User: The target is R-phenyllactate dehydratase activator from Bacillota. Where does this 68-residue minibinder sit on it?

Target: MKTAGLDLGSVNTKLVILDDEEPLFKKAVPSRFDPVSVGRELLNRAQQEYGPLATVVTGYGRVSFPQNRVVTEITCQAKGCHYFFPEVPYILDLGGQDAKVIKKNAQGKVVSFVMNDKCAAGTGRFLDVIFKGLDLRPEDTDPAAEVEPVPINSMCTVFAESEVITLLAKGTPKRSVVAGLFKSTATRLARFIETQGQPDTLVFTGGGAHYRPLVRLLAEQLTAEVVVPPEPELTAAFGAALIAHGVRPS

Starting binder: MEARTFIFKDDDHVLVEVHAASGVRLYRLIKANLSREEQIESLRRKLEKSGLPEREQRQALQTFIDAI

A model of the two together, with the target as the first chain:
Amino acid sequence: MKTAGLDLGSVNTKLVILDDEEPLFKKAVPSRFDPVSVGRELLNRAQQEYGPLATVVTGYGRVSFPQNRVVTEITCQAKGCHYFFPEVPYILDLGGQDAKVIKKNAQGKVVSFVMNDKCAAGTGRFLDVIFKGLDLRPEDTDPAAEVEPVPINSMCTVFAESEVITLLAKGTPKRSVVAGLFKSTATRLARFIETQGQPDTLVFTGGGAHYRPLVRLLAEQLTAEVVVPPEPELTAAFGAALIAHGVRPS
Amino acid sequence: MEARTFIFKDDDHVLVEVHAASGVRLYRLIKANLSREEQIESLRRKLEKSGLPEREQRQALQTFIDAI
């Protein structure tokens, strides 16, 4: 049985197609101005290629798909993370617009969650914008390189960008600025997670999980082990596709 | 894609970052109260629980052994 999970994000629109639990197709495209239109086109194209798809829609734009089953991003994220790491109850989703901490039970059902969307320094969008401005990709960060981090004190994306520009103009090495961004972000995320408990192991998912030095620094700050699903930017879409199979709900 | 393992260490602890098709696993080992053999056994037990193929477990463990 072929199923689809469509995640309508403000930054990227994601589609996952499964045959039972085996991935047939995975794609992320920019949402641009209209994630609903992008998602509709992506799903229509997929139905032309793969035939009828039992579909779950999640993400920011899900309410604009009234003829499809809609499920919250939190539920889809818990389902996707549960598939890969069923024993780990704490999930950090570092997405484009916000950071979320999700707690799930042994059946993969959401027990609680909190979201932080105020002054979004430390979101995936913030990191992506800074890295693009520095002409760096996540894979360009050397996990073995040790540099002294420069303090980054701004709580807000706009002010943090300004702070970074000022440091670079003063001749601060690019590597020290990047190290400072990761340290500042990890500190804030650790404090955010700790409001929900003290995890022994954390699932780190969302596009922000591609920043390996950030994952490492967070593990150190939390004194915790961290696991990252394959293609962490796609876990909500993957979870949506699993729900579409009628795979056991929580 | 083949599993790759990265080691990050300081005086007090070691982080072991294991990349596999099933995702990334970042283990944390505290050095202060463990002999070399105890550290190796601690990582072996964590890798056994991971569900990784035995070949990938052995590669990760050997990378750790070579680094400590």
């Amino acid at each position: 049985m072929k199923t689809a999970g469509l995640d309508l994000g403000s930054v990227n629109t994601k589609l996952v197609i499964l045959d039972d639990e085996e991935p047939l197709f995975k794609k992320a495209v920019p949402s641009r101005f209209d994630p609903v239109s992008v998602g509709r086109e992506l799903l229509n194209r997929a139905q032309q290629e793969y035939g009828p798809l039992a579909t779950v829609v999640t993400g920011y734009g899900r309410v604009s798909f009234p003829q499809n089953r809609v499920v919250t991003e939190i539920t889809c994220q818990a389902k996707g993370c549960h598939y890969f790491f069923p024993e780990v109850p704490y999930i950090l989703d570092l997405g484009g617009q916000d950071a979320k901490v999700i707690k799930k039970n042994a059946q993969g059902k959401v027990v609680s969650f909190v979201m932080n969307d105020k002054c979004a320094a430390g979101t995936g969008r913030f990191l992506d914008v800074i890295f693009k401005g520095l002409d760096l990709r996540p894979e360009d960060t050397d996990p073995a390189a040790e540099v002294e981090p420069v303090p980054i004190n701004s709580m807000c994306t706009v002010f943090a960008e300004s702070e970074v520009i000022t440091l670079l103009a003063k001749g601060t090495p690019k590597r020290s600025v990047v190290a400072g961004l990761f340290k500042s972000t990890a500190t804030r995320l650790a404090r955010f997670i700790e409001t929900q408990g003290q995890p022994d192991t954390l699932v780190f998912t969302g596009g922000g999980a591609h920043y390996r030095p950030l994952v490492r620094l967070l593990a150190e700050q939390l004194t915790a082990e961290v696991v990252v699903p394959p293609e962490p930017e796609l876990t909500a879409a993957f979870g949506a596709a699993l729900i579409a199979h009628g795979v056991r709900p929580s | 894609m083949e599993a790759r393992t990265f080691i990050f260490k300081d005086d007090d602890h070691v982080l072991v970052e294991v990349h596999a098709a099933s995702g990334v696993r970042l283990y944390r080992l505290i050095k202060a109260n463990l002999s070399r053999e105890e550290q190796i056994e601690s990582l072996r037990r964590k890798l056994e629980k991971s569900g990784l193929p035995e070949r990938e477990q052995r590669q990760a463990l050997q990378t750790f052994i070579d680094a400590i």

Expert: It lies across a helix and a neighboring strand of the target. Binder F6, E17 and H19 surround target R212, while binder F8, L15 and L26 rest against target R216. The binder's third strand pairs with the target's backbone at V226 and V228. All structures here are computed, and each outcome is a prediction from a modeled interface, not a measurement.

User: With the start as the running best, would the F6N variant outcompete it?

Expert: No, it is predicted to lose. F6, on the binder's first strand, lies against target R212, which asparagine hardly reaches. An aromatic ring probably gives the arginine a broad surface that a small polar side chain cannot.

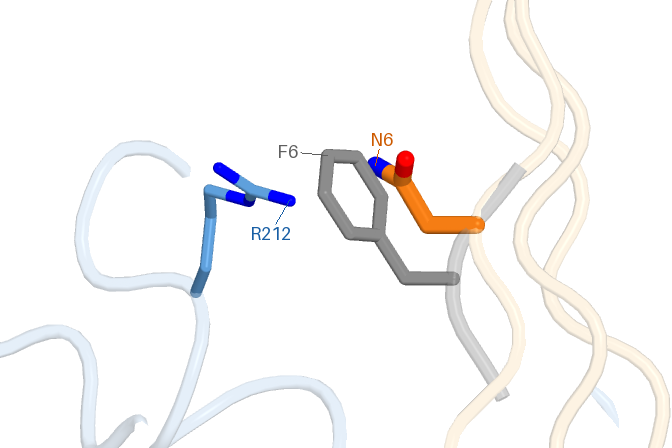
F6N beside target R212, with the old side chain gray, the new one orange and target residues blue. Throughout, dashed lines are the polar contacts of just the one model drawn; the text follows the consensus of the predictions, so the two can differ.

User: Do E17D and Y27F together raise, lower or preserve binding?

Expert: They lower predicted binding sharply, leaving no reliable placement for the binder. E17, on its second strand, forms a salt bridge with target R212, while Y27, on its third, only grazes target E225. The mutations shorten the acid and remove a hydroxyl, and this step cannot separate their effects.

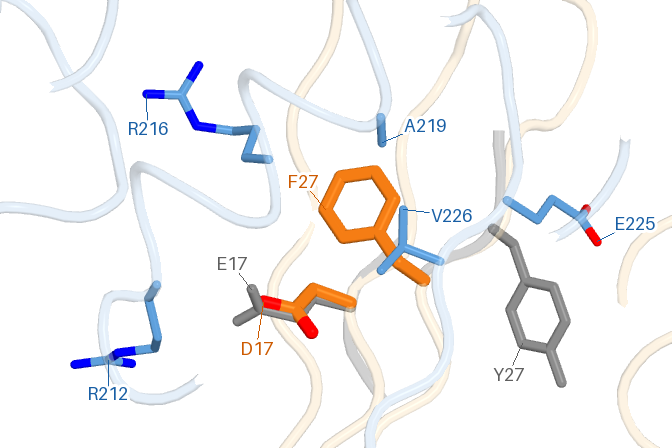
Y27F and E17D with target R212, R216, A219, E225 and V226.

User: Where does the H19D, R28E variant stand relative to the running best?

Expert: Far behind in the prediction. Binder H19 leans on target R212, and binder R28 on target T223. Two more acids might be unwelcome near target E220 and E225, but the variant's position is too uncertain to tell.

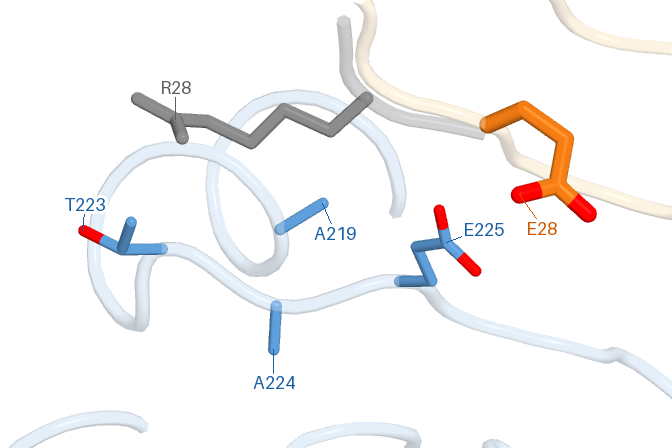
R28E, overlaid on the earlier design's pose, with target A219, T223, A224 and E225.

User: Is the A21T, L26E variant a weaker or stronger partner?

Expert: Much weaker, the prediction suggests, with no dependable pose. Binder A21, in a loop, just brushes target P230, whereas binder L26 nestles among target V215, R216, A219 and V226. Placing a charge in that largely nonpolar patch is the likelier problem, though neither mutation is tested alone.

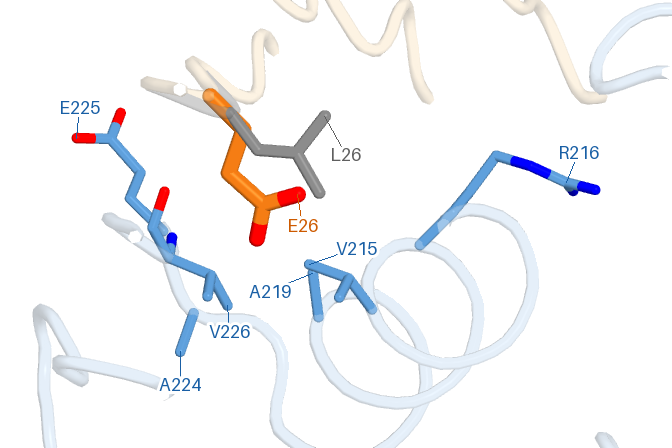
L26E, overlaid on the earlier design's pose, with target V215, R216, A219 and V226.

User: Any binding benefit from E17D alone?

Expert: None, it is a predicted liability. Aspartate keeps the salt bridge to target R212, but the binder shifts: its L15 leaves target E220, and its V24 loses a backbone hydrogen bond to target V228. The shorter acid may hold the bridge at the expense of the surrounding fit. The loss is smaller than with Y27F included, suggesting that Y27F adds harm in that pair.

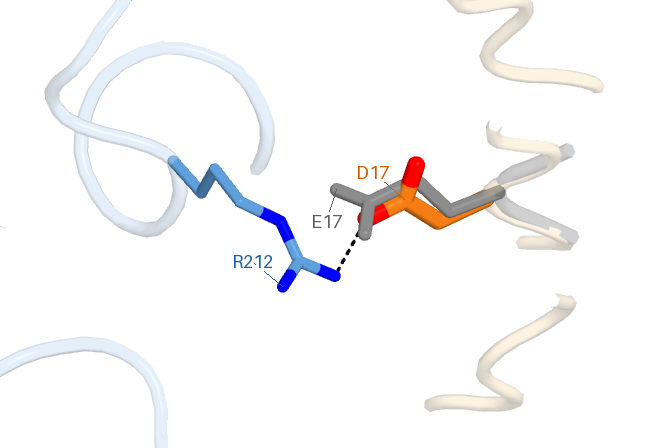
E17D beside target R212.

User: Would a variant with E17K and L26I outcompete the running best?

Expert: No, it is expected to lose heavily, and its placement is unresolved. Lysine puts a positive charge where the binder pairs with target R212, and isoleucine reshapes the side chain facing target V215 and A219. Repulsion is plausible, but either mutation could contribute.

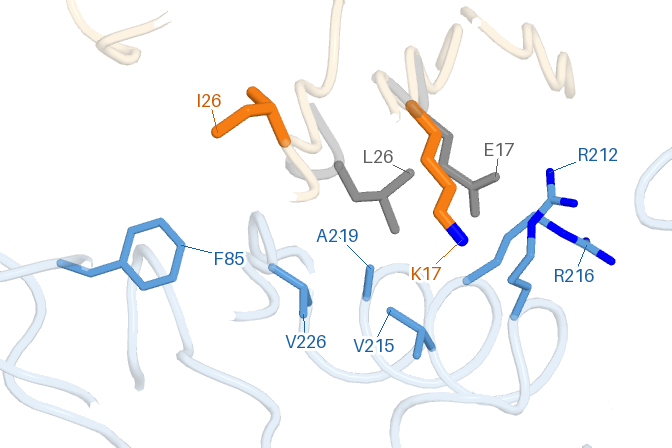
L26I and E17K, overlaid on the earlier design's pose, with target F85, R212, V215, R216, A219 and V226.

User: Indicate whether F8W with G23S raises, lowers or preserves binding.

Expert: The pair raises predicted binding greatly and becomes the running best. Binder W8 stays against target R216 but gives up phenylalanine's contacts with target P143 and A144. Binder S23 settles onto target P230, which glycine only skims. The pose shifts, moving binder V24 from target V228 to F85 and P230. The larger ring may cover the arginine better, but the credit belongs to both mutations together.

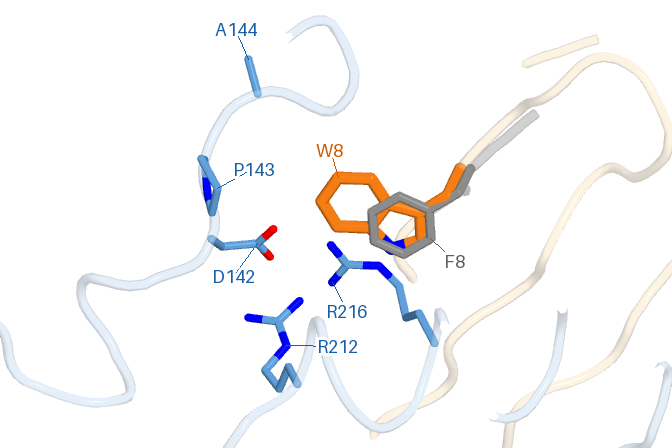
F8W with target D142, P143, A144, R212 and R216.

User: Where does L29I stand against this running best?

Expert: Far behind, as modeled, with no trustworthy pose. L29, on the binder's third strand, touches target T223 and A224. Isoleucine branches closer to the backbone and may fit poorly in this particular arrangement.

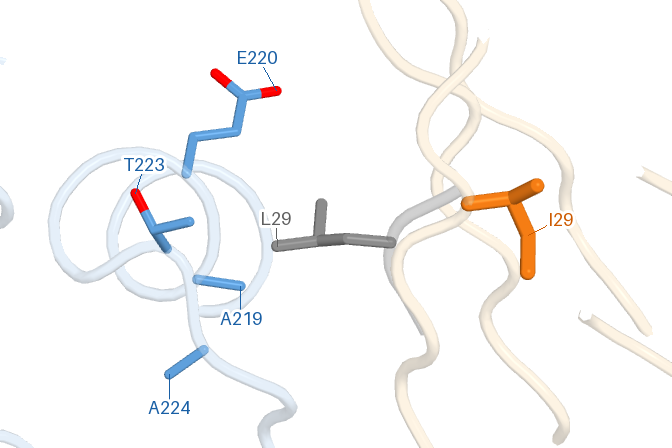
L29I with target A219, E220, T223 and A224.

User: Do H19Q and K46N make a weaker or stronger partner?

Expert: A much weaker one is predicted, and where it sits is unclear. The binder gives up both the H19 ring against target R212 and the salt bridge from K46, on its helix, to target E225. Either loss could matter.

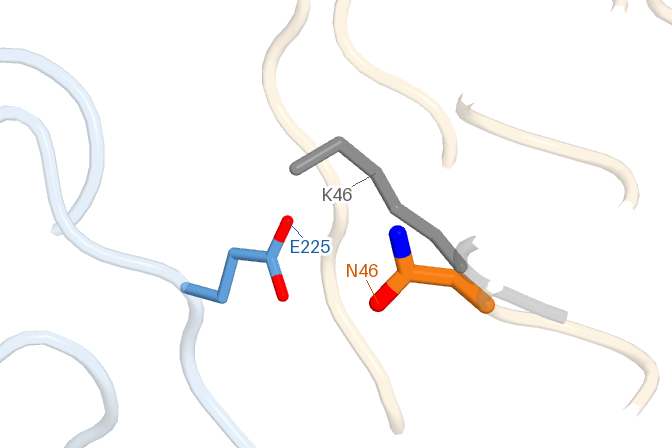
K46N, overlaid on the earlier design's pose, beside target E225.

User: Any binding benefit from R28F?

Expert: No predicted benefit and no harm, so the running best keeps R28. That arginine now forms a salt bridge with target E225, which phenylalanine scarcely contacts. The bridge apparently adds little in this setting.

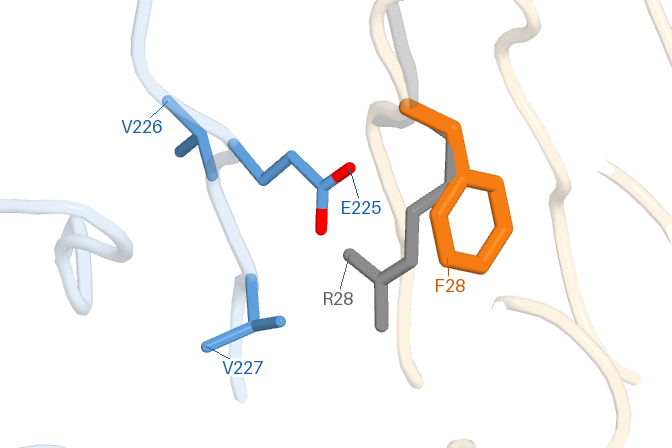
R28F with target E225, V226 and V227.

User: Would the H19Y, S23E variant outcompete the running best?

Expert: No, it is predicted to lose by a wide margin. Binder H19 and S23 meet target R212 and P230, respectively, and both replacements are larger. Crowding is possible, but there is no reliable pose to show it.

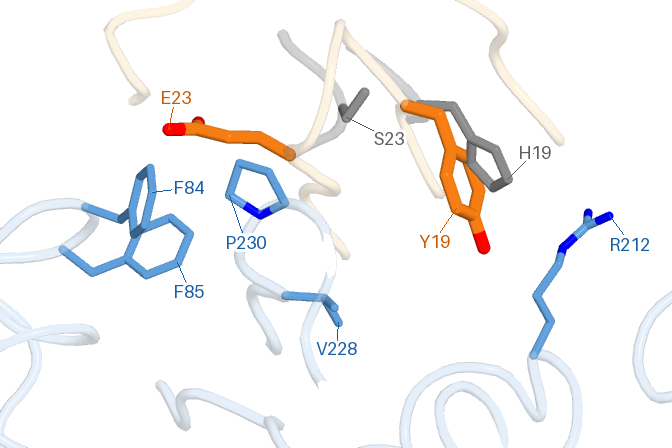
S23E and H19Y, overlaid on the earlier design's pose, with target F84, F85, R212, V228 and P230.

User: Do D10R, S23G and L29I together raise, lower or preserve binding?

Expert: They raise predicted binding, and all three carry forward. In a binder loop, D10 sits near the like charge of target E220. Arginine instead forms salt bridges with target E146 and E220, despite approaching target R216. Binder G23 loosens the contact with target P230, and I29 has no consistent partner. As the pose shifts, binder H13 gains a hydrogen bond to target E220, and binder V24 regains its backbone bond to target V228.

Charge reversal is an appealing explanation, though it is not isolated. L29I, harmful alone, is tolerated in this combination.

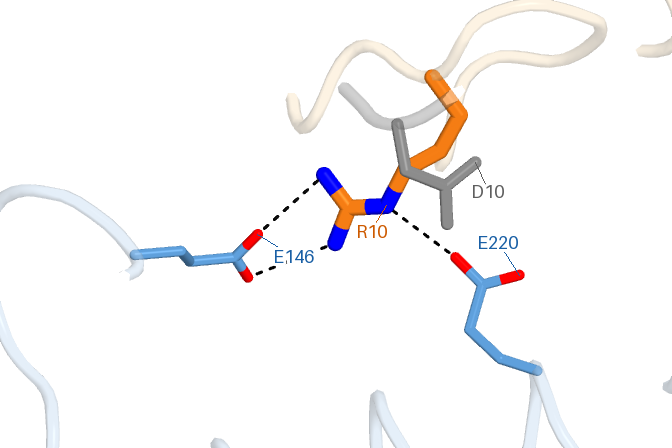
D10R with target E146 and E220.

User: Where does a variant with H19D, Y27G and R28H stand?

Expert: Far behind the running best, by prediction. Binder D19 forms a salt bridge with target R212, and G27 a backbone bond with target V226. However, the Y27 ring against target E225 disappears, and H28 trades arginine's bridge to target E220 for a hydrogen bond to E225. The binder shifts, and its V24 separates from target V228. Glycine may also destabilize the strand, but no single mutation can be blamed.

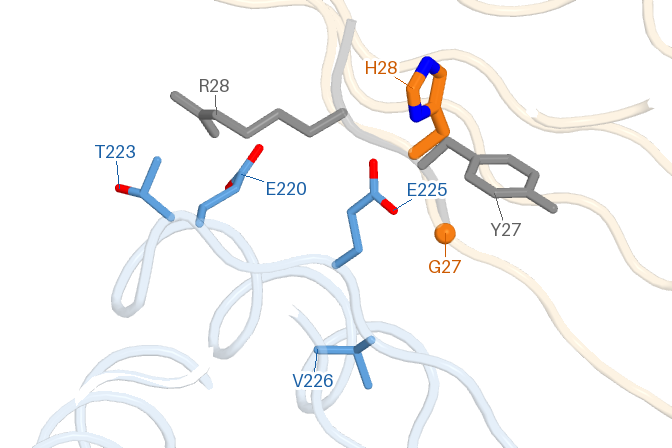
R28H and Y27G with target E220, T223, E225 and V226.

User: Is the E17L variant a weaker or stronger partner?

Expert: Far weaker in the model, with no settled placement. Binder E17 now bridges both target R212 and R216. Leucine can pair with neither charge, which probably explains the loss.

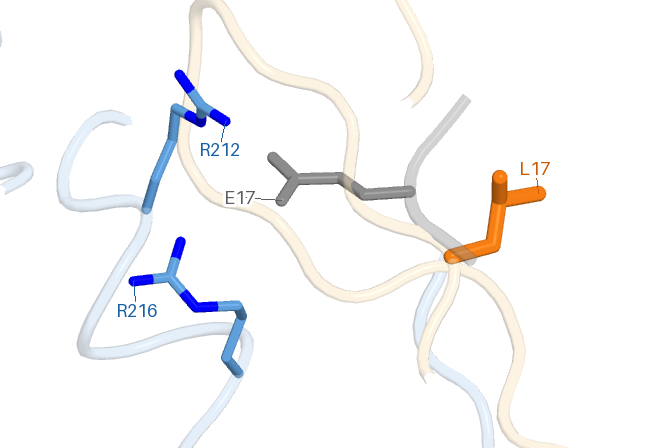
E17L, overlaid on the earlier design's pose, with target R212 and R216.

User: Any binding benefit from R28F on the current running best?

Expert: Yes, a predicted benefit, so it is kept. Binder F28 lies against target E225, giving up arginine's salt bridge to target E220. The pose shifts, adding packing of binder R10, E17 and V24 against target E220, R216 and F85, respectively, while V24 loses its backbone bond to target V228. Since the same mutation is neutral at an earlier step, the gain probably depends on the surrounding residues and pose.

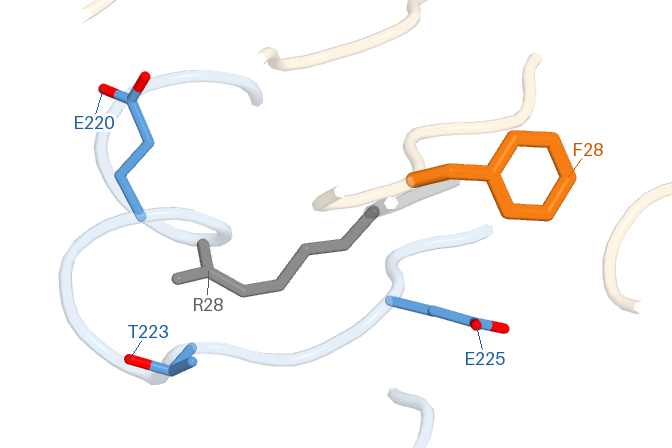
R28F with target E220, T223 and E225.

User: Which design is best overall?

Expert: The one carrying F8W, D10R, R28F and L29I, which is predicted to bind far better than the start.

Its sequence: MEARTFIWKRDDHVLVEVHAASGVRLYFIIKANLSREEQIESLRRKLEKSGLPEREQRQALQTFIDAI

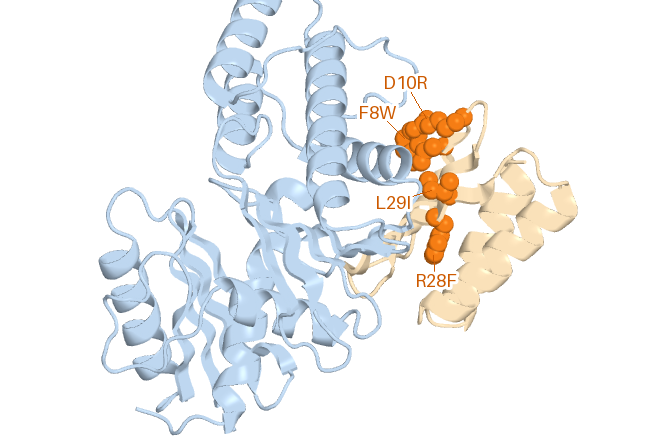
The final complex, with the target pale blue, the binder pale orange and side chains that differ from the start as orange spheres.

User: What does this target want from a binder?

Expert: Around target R212 and R216, the predictions favor glutamate at binder position 17, flanked by rings at 6, 8 and 19. Near target E220, they favor binder R10 alongside H13 and L15. Binder K46 supplies a positive partner for target E225.

They also favor a third strand that combines backbone pairing with largely nonpolar side chains. In the confidently modeled final interface, binder R25 and Y27 pair with target V228 and V226, and Y27 covers target V215 and R216, as L26 does at the start. Binder V24, L26, F28 and I29 extend the packing.

The predictions argue against shortening or removing the acid at 17, and against asparagine at 6. Replacing H19 or putting an acid at 26 also looks risky, though that evidence comes only from combined mutations. Choices at 28 and 29 need judging in context, because the same mutation fares differently as the rest of the binder changes.